# An antibody Fv against the antitoxin HigA

The surface we are looking at is a mostly helical patch of HigA, the antitoxin to HigB in Pseudomonadota, where hydrophobic side chains lie among charged ones. An antibody Fv covers it with both its heavy chain (HC) and light chain (LC).

Target sequence: MHMHNPAHPGEILAGWLADLGTSITAFAAHIGLSRVLVSRILHAKAGITADTDLRLSDALGTTPGYWLRIQGQYDLWQASQNDRPVIERLAA

Starting design: VH: QVQLVQSGAEVKKPGSSVKVSCKASGGKNAFYLFSWVRQAPGQGLEWMGGIDRVFGEINYAQKFQGRVTITADESTSTAYMELSSLRSEDTAVYYCARDLLGYLAFLAVVWGQGTTVTVSS VL: QSVLTQPPSVSEAPRQRVTISCSGSSSNIGSLGVNWYQQLPGKAPKLLIYYNDKRLSGVSDRFSGSKSGTSASLAISGLQSEDEADYYCAASEGPWKGVVFGGGTQLTVL

Predicted starting complex, target first:
Amino acid sequence: MHMHNPAHPGEILAGWLADLGTSITAFAAHIGLSRVLVSRILHAKAGITADTDLRLSDALGTTPGYWLRIQGQYDLWQASQNDRPVIERLAA
Amino acid sequence: QVQLVQSGAEVKKPGSSVKVSCKASGGKNAFYLFSWVRQAPGQGLEWMGGIDRVFGEINYAQKFQGRVTITADESTSTAYMELSSLRSEDTAVYYCARDLLGYLAFLAVVWGQGTTVTVSS
Amino acid sequence: QSVLTQPPSVSEAPRQRVTISCSGSSSNIGSLGVNWYQQLPGKAPKLLIYYNDKRLSGVSDRFSGSKSGTSASLAISGLQSEDEADYYCAASEGPWKGVVFGGGTQLTVL
């Protein structure tokens, strides 16, 4: 029931790359993204887009949308930590 | 650098249950995905199921559906597998594994040492 | 009947090359590919090859993997006595179906 502060998808991906023994440079080249963008993702400075998710799907064997789902859970939790306006349920 | 340490050997009677633990240490994020695999004496490997802690999703192999329960305790970095209604054919070594893909594919990069469970009358 | 079919055993002389096959279907090997595990006697399994042909860091380049359609192969060149082990292929059956192993192949180095 409690949503913990979910990990940024880049933190999870960094763990995977470390376990696989793949450098940032080699991985970025393999998926056709700049090393800078991949580094920003791994350090939680950039999110995973749909294009990136599809590249990760090809490279790592994840189902398309896997990383986007992680990104979405992270973003939802971040937004929930802000003050929220009251919005009434729309009456039918 | 992740290490997985499993609970000790168990001797059980038919009809009882066993709960095997697997504690992860030595790494951040070590606990996101775990799988359980067993191996009967002289037999091959058999995937039992796994947990995706990021989404709170659990997937069981069809053969074990209804008898196996996989849980995890985030505070202690420990995963559990409980197998109920034990039979002699459940005698096996039970392994936990850090699994990067879980039910998407079995990509187990770190394995526990194994827990021997013997079911005998 | 195993979803992934491996020969039960293979043998070959030292310093020779051996291949171990794994036959599956479009829904497993054909979709998400195959991983290969080595299990030395009395030890836990160890990942060698992932995503068909990629070696895990620290695995000797004597080990190589390949996939063609719904079949996969693990090749071991320069056979050594320490390569005697059981070898398992593994693949997903789909997101809701879980993971399956091949029946395993016992390698003997004569």
């Amino acid at each position: 029931m409690h949503m913990h502060n979910p990990a940024h998808p880049g933190e999870i991906l960094a763990g995977w790359l470390a376990d696989l023994g793949t450098s940032i440079t080699a991985f970025a080249a393999h998926i056709g993204l700049s090393r800078v963008l991949v580094s920003r993702i791994l350090h939680a400075k950039a999110g995973i887009t749909a294009d990136t998710d599809l590249r990760l799907s090809d490279a790592l064997g994840t189902t398309p949308g896997y990383w986007l789902r992680i990104q979405g859970q992270y973003d939802l939790w971040q937004a929930s930590q802000n003050d929220r306006p009251v919005i009434e349920r729309l009456a039918a | 650098q992740v290490q997985l340490v499993q609970s000790g050997a168990e001797v059980k009677k038919p009809g009882s249950s066993v709960k095997v633990s697997c504690k992860a240490s030595g790494g951040k994020n070590a606990f996101y995905l775990f799988s359980w695999v067993r191996q009967a004496p002289g037999q091959g490997l058999e995937w039992m199921g796994g947990i995706d802690r990021v989404f709170g999703e659990i997937n069981y192999a069809q053969k074990f559906q209804g008898r196996v329960t996989i849980t995890a305790d985030e505070s202690t970095s420990t995963a559990y597998m409980e197998l109920s209604s034990l039979r002699s054919e459940d005698t096996a070594v039970y392994y936990c594994a850090r699994d990067l893909l879980g039910y998407l594919a079995f990509l187990a990069v770190v394995w526990g040492q194994g827990t021997t469970v013997t079911v005998s009358s | 009947q195993s979803v992934l079919t491996q020969p039960p055993s293979v043998s070959e002389a030292p310093r020779q090359r051996v291949t171990i096959s794994c036959s599956g279907s479009s829904s497993n090997i054909g979709s998400l590919g195959v991983n290969w595990y080595q299990q030395l006697p009395g030890k836990a399994p160890k990942l060698l090859i992932y995503y068909n042909d990629k070696r895990l860091s620290g695995v000797s380049d004597r080990f190589s993997g390949s996939k063609s359609g719904t079949s996969a192969s693990l090749a071991i060149s320069g056979l050594q006595s320490e390569d005697e082990a059981d070898y398992y292929c593994a693949a997903s059956e789909g997101p809701w179906k879980g993971v399956v192993f091949g029946g395993g192949t016992q390698l003997t180095v004569l």

Numbering runs sequentially along each chain, and residues without an HC or LC label belong to the target. All structures and binding outcomes here are computational predictions, not measurements. Each design is built on, and compared with, the best so far: the incumbent.

## The loops and LC residues along the Ile12–Leu20 helix

We begin with tryptophan in place of HC Tyr32 and serine in place of LC Tyr50. The modelled interface deteriorates. The first tyrosine lies against Ala7 and Ile12, the second against Leu20, but the mutant cannot be placed reliably. Added bulk at one site or lost coverage at the other could be responsible.

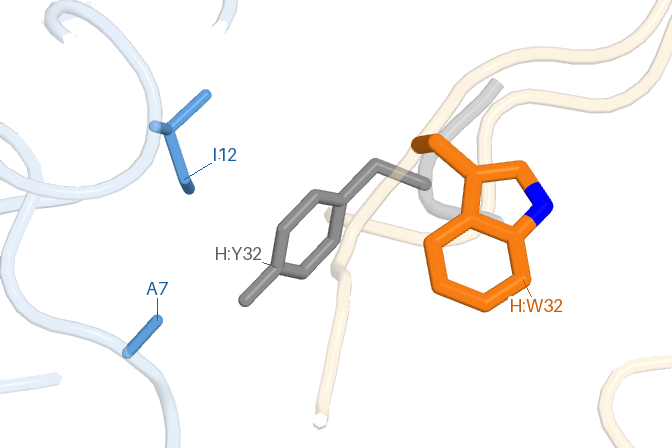
Tryptophan in place of HC Tyr32 near Ala7 and Ile12, with the old side chain gray, the new one orange and target residues blue. Throughout, dashed lines are the polar contacts of just the one model drawn; some don't hold up in repeat predictions, and the text doesn't count them.

Arginine in place of HC Leu100, with serine in place of HC Leu101, is predicted to be neutral. Both leucines touch Trp16, and HC Leu100 also reaches Leu20. Arginine keeps Trp16, hydrogen-bonds to the Gly15 backbone and forms a salt bridge with Asp19, while serine makes no lasting contact. Polar gains may offset lost hydrophobic packing. The incumbent stays.

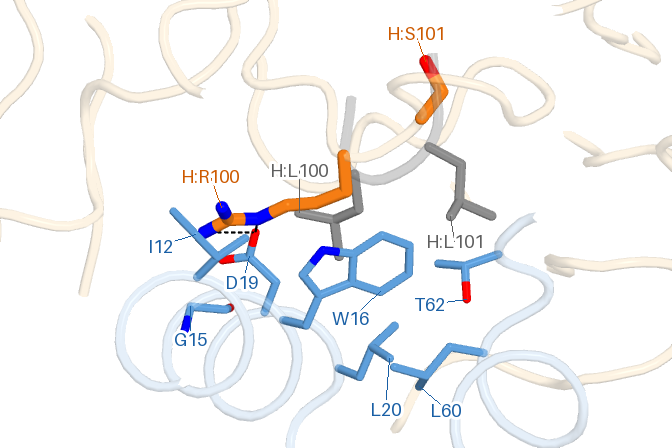
Arginine at HC 100 and serine at HC 101, with Gly15, Trp16, Asp19 and Leu20.

Now take phenylalanine in place of HC Tyr32 and proline in place of HC Arg98. The pair is predicted to be deleterious, and its pose is uncertain. Phenylalanine retains a ring for Ala7 and Ile12 but lacks the hydroxyl. Proline cannot reproduce arginine's salt bridge with Asp19 and constrains the backbone. Either mutation could contribute.

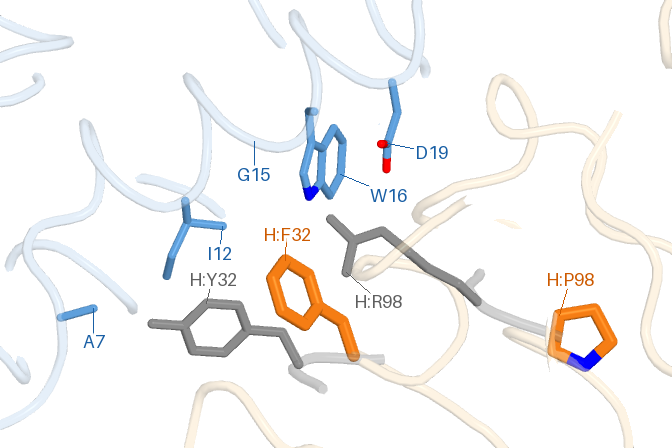
Phenylalanine at HC 32 and proline at HC 98, with Ala7, Ile12 and Asp19.

With methionine in place of HC Leu101 and aspartate in place of LC Ser57, the modelled interface deteriorates. The original residues rest on Trp16 and Gly21, respectively. No trustworthy pose emerges, so we cannot separate the effect of a more flexible side chain from that of an added charge.

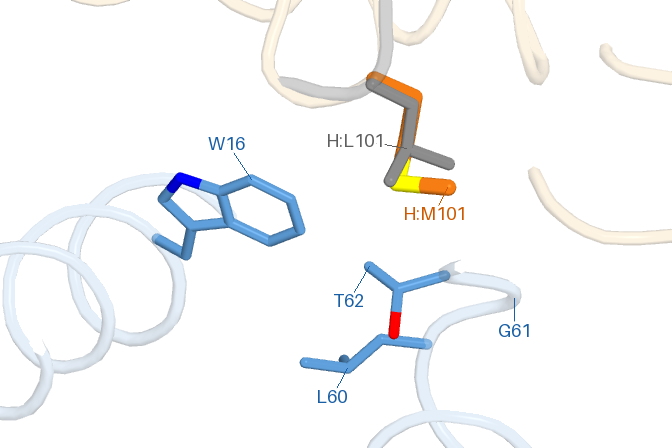
Methionine in place of HC Leu101, with Trp16, Leu60, Gly61 and Thr62.

Histidine in place of HC Phe31 is predicted to be beneficial, and this design becomes the incumbent. Neither ring touches the target consistently, so the contacts do not explain the gain.

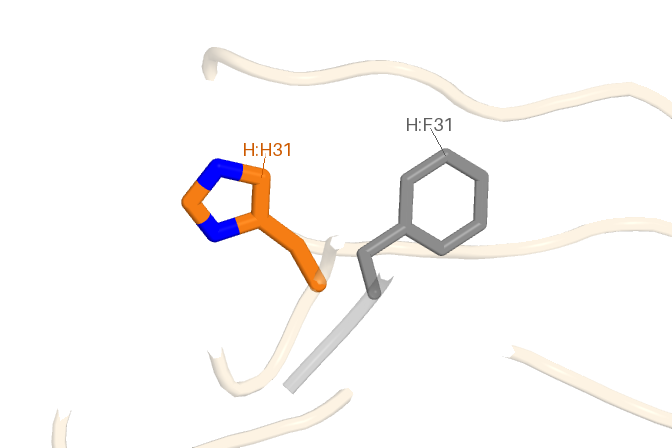
Histidine in place of HC Phe31, with no target residue near enough to draw.

## CDR-H2 at Tyr66, and the residues facing Trp16 and Leu20

Next come glutamine in place of HC Phe55 and tyrosine in place of HC Leu101. The modelled interface deteriorates sharply. Phenylalanine spans Tyr66, Arg69 and Ile70, while leucine meets Trp16. A polar amide may be a poor substitute for that ring, but with two mutations and no dependable pose, the cause remains open.

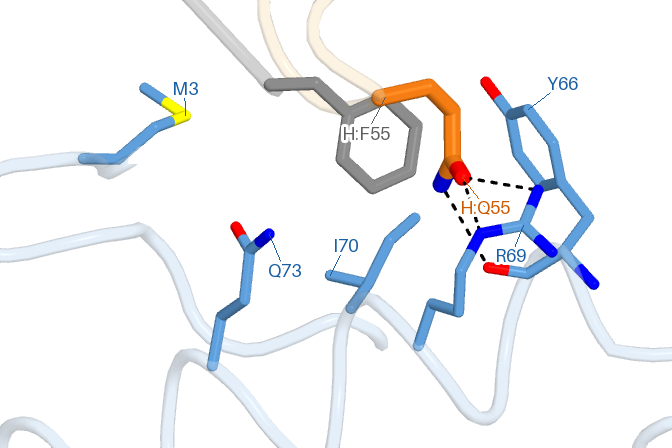
Glutamine in place of HC Phe55, with Tyr66, Arg69, Ile70 and Gln73.

Phenylalanine in place of LC Leu56 is predicted to be deleterious. Both residues contact Leu20, but LC Ser57 loses Gly21 and HC Tyr32 loses Ala7. The larger ring perhaps disturbs how the Fv sits without reaching anything new.

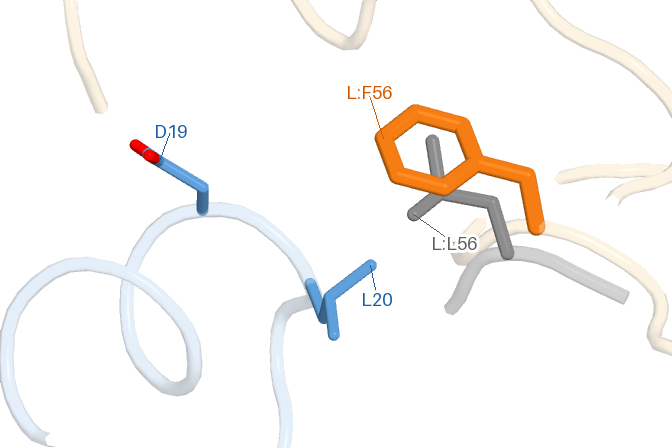
Phenylalanine in place of LC Leu56, beside Asp19 and Leu20.

When we put histidine in place of HC Leu100 and glycine in place of HC Leu101, the modelled interface improves. Histidine gives up leucine's contact with Leu20, keeps Trp16 and Asp19, and adds hydrogen bonds to Asp19 and the Gly15 backbone. Glycine relinquishes the neighbouring contact with Trp16. A ring that both packs and hydrogen-bonds plausibly suits this mixed surface, although the credit belongs to the pair. Both enter the incumbent.

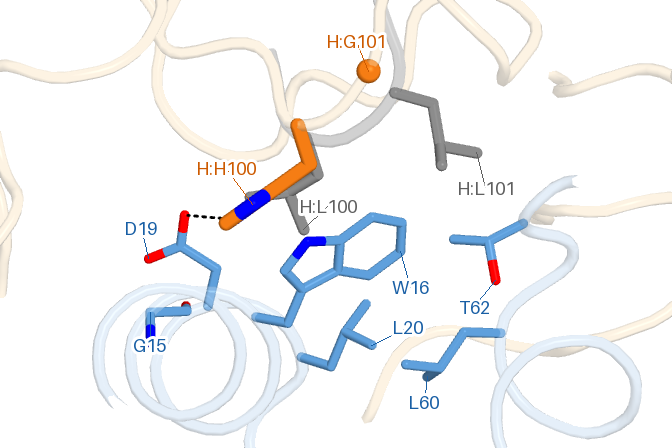
Histidine at HC 100 and glycine at HC 101, with Gly15, Trp16, Asp19 and Leu20.

Threonine in place of HC Phe55 is predicted to be strongly deleterious. It still touches Tyr66 and Arg69 but falls short of Ile70, and a hydrogen bond gained between HC Asp52 and Tyr66 does not compensate. This single mutation suggests that the site needs broad nonpolar coverage.

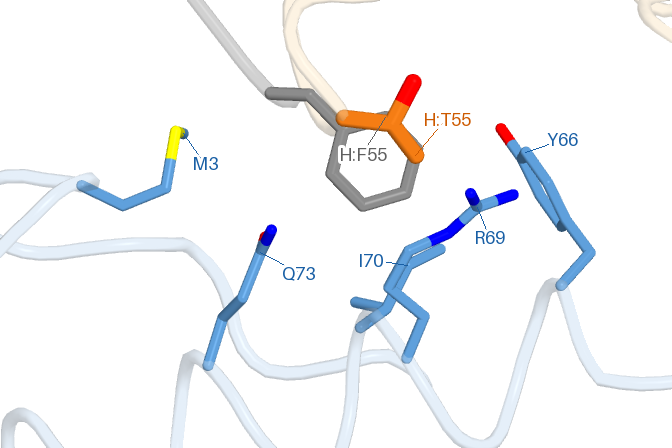
Threonine in place of HC Phe55, with Tyr66, Arg69, Ile70 and Gln73.

## CDR-H1 and the neighbouring loops

With valine in place of HC Tyr32, the modelled interface deteriorates markedly. In the incumbent, tyrosine lies against Ala7 and Ile12 and hydrogen-bonds to Glu11. Valine sustains none of these contacts, probably because it is short and has no polar tip.

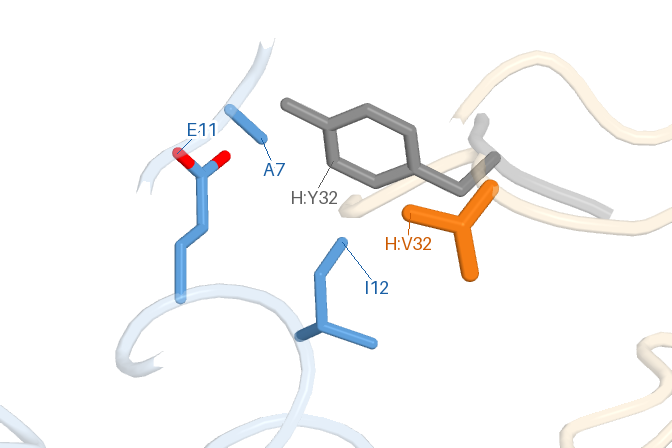
Valine in place of HC Tyr32, with Ala7, Glu11 and Ile12.

Isoleucine in place of both HC Leu33 and HC Asp52 is predicted to be deleterious. Neither original residue holds a stable target contact in the incumbent, and afterwards only HC Ile33 grazes Tyr66. HC Arg98 trades its packing against Asp19 for a hydrogen bond to the Gly15 backbone, suggesting an indirect effect on the loops.

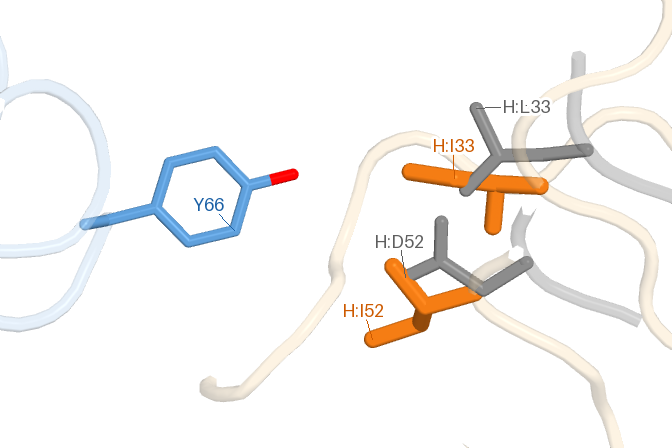
Isoleucines at HC 33 and HC 52, shown with Tyr66.

For isoleucine in place of HC Phe34 and valine in place of HC Asp99, the modelled interface improves, giving us a new incumbent. Neither position engages the target steadily, before or after. Elsewhere, HC Phe55 gains Gln73, while HC Asn29 loses its hydrogen bond to the Glu11 backbone and HC Tyr32 slips from Ala7. The loops may settle differently, but the contacts offer no clear explanation.

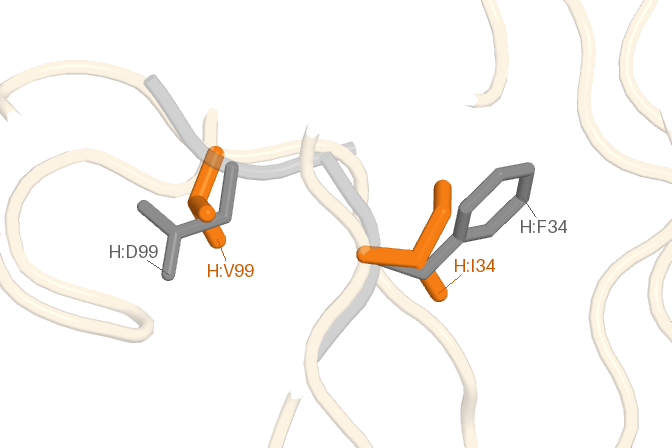
Isoleucine at HC 34 and valine at HC 99, with no target residue close enough to show.

Leucine in place of HC Tyr32, together with glycine in place of HC Ala105, is predicted to be neutral. By now tyrosine only brushes Ala7 and Ile12, so there may be less to lose than with valine earlier. Leucine grazes Ile12, HC Val54 loses its contact with that residue, and HC 105 has no regular partner either way. We keep the incumbent.

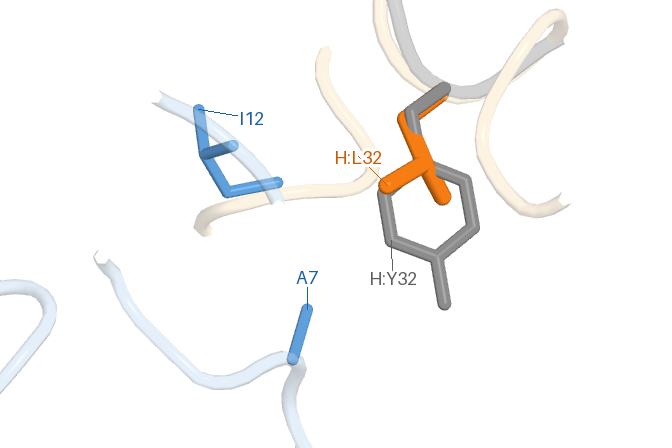
Leucine in place of HC Tyr32, near Ala7 and Ile12.

## The Tyr66–Gln73 helix

Leucine in place of HC Phe55 makes the modelled interface deteriorate. It retains Tyr66 and Arg69 but loses Ile70 and Gln73, while a new hydrogen bond forms between HC His100 and Trp16. Hydrophobicity alone seems insufficient: the ring's reach and flat shape probably matter too.

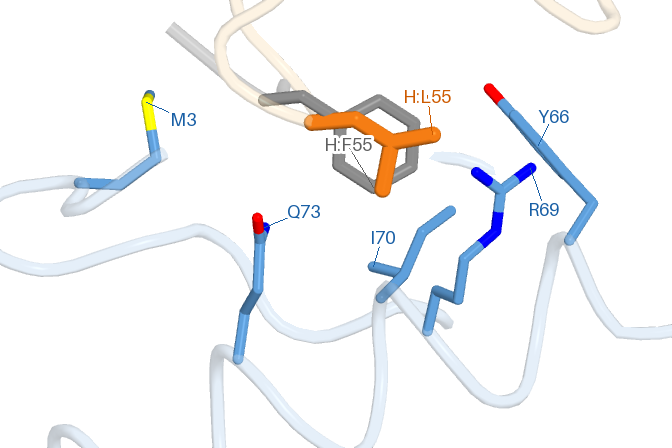
Leucine in place of HC Phe55, with Tyr66, Arg69, Ile70 and Gln73.

Combining leucine in place of HC Phe55 with glycine in place of HC Ala105 is also predicted to be deleterious. Ile70 and Gln73 are lost again, and glycine, like alanine, makes no steady contact. Any extra flexibility in CDR-H3 apparently cannot make up for the missing ring.

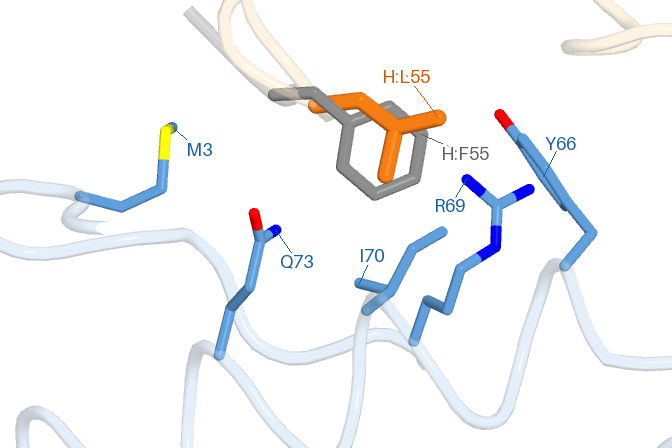
Leucine at HC 55 in the double mutant, with Tyr66, Arg69, Ile70 and Gln73.

With glutamate in place of HC Phe55 and phenylalanine in place of LC Tyr50, the modelled interface deteriorates. Glutamate keeps Tyr66 and forms a salt bridge with Arg69, but abandons Ile70 and Gln73, while the LC ring stays on Leu20. The pose shifts, bringing HC Lys28 to Asn5, Pro6 and Ala7 as HC Val54 leaves Ile12 and Gln73. HC Glu57 loses its own bridge to Arg69, so the new charge seems merely to take over an existing interaction.

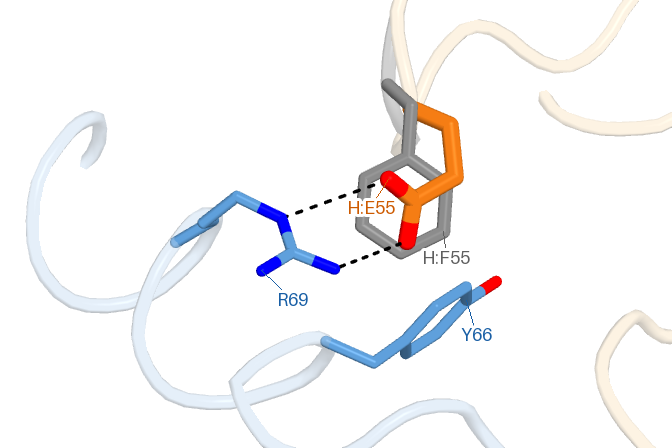
Glutamate in place of HC Phe55 near Tyr66 and Arg69, with the old binder overlaid on the new pose.

## What this surface asks of a binder

The best design carries HC His31, Ile34, Val99, His100 and Gly101. Its modelled interface is greatly improved over the start, though predicted with only moderate confidence.

Final design: VH: QVQLVQSGAEVKKPGSSVKVSCKASGGKNAHYLISWVRQAPGQGLEWMGGIDRVFGEINYAQKFQGRVTITADESTSTAYMELSSLRSEDTAVYYCARVHGGYLAFLAVVWGQGTTVTVSS VL: QSVLTQPPSVSEAPRQRVTISCSGSSSNIGSLGVNWYQQLPGKAPKLLIYYNDKRLSGVSDRFSGSKSGTSASLAISGLQSEDEADYYCAASEGPWKGVVFGGGTQLTVL

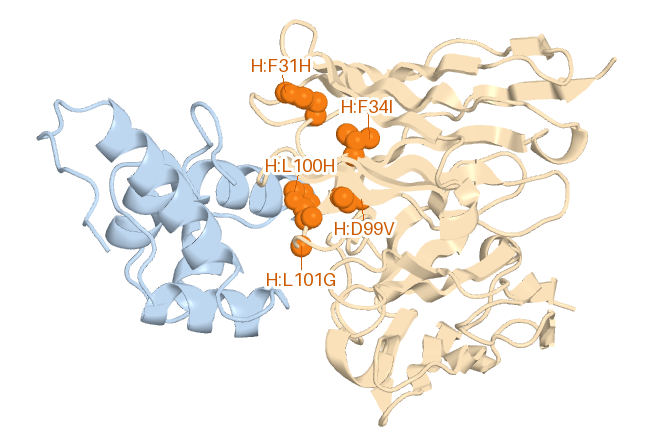
The whole final complex, with the target pale blue, the binder pale orange and side chains that differ from the start as orange spheres.

The predictions favor phenylalanine at HC 55, spanning Tyr66, Arg69, Ile70 and Gln73. Beside it, hydrophobic HC Val54 covers Ile12 and Ile70, and acidic HC Glu57 pairs with Arg69. Around Trp16 and Asp19, they favor packing combined with polar bonds: histidine at HC 100 with glycine next door, a positive HC Arg98, and nonpolar HC Leu107 and Val109.

At the edges of the model, HC Lys28 pairs with Glu11, LC Tyr50 and Leu56 cover Leu20, and LC Tyr51 and Lys54 meet Gly61 and Ala59. Positions without direct contact deserve attention too, given the predicted gains from HC His31 and the HC Ile34–Val99 pair.

The predictions argue against extra bulk at LC 56, against short valine at HC 32 where tyrosine is engaged, and most consistently against trading the ring at HC 55 for a smaller, polar or charged side chain.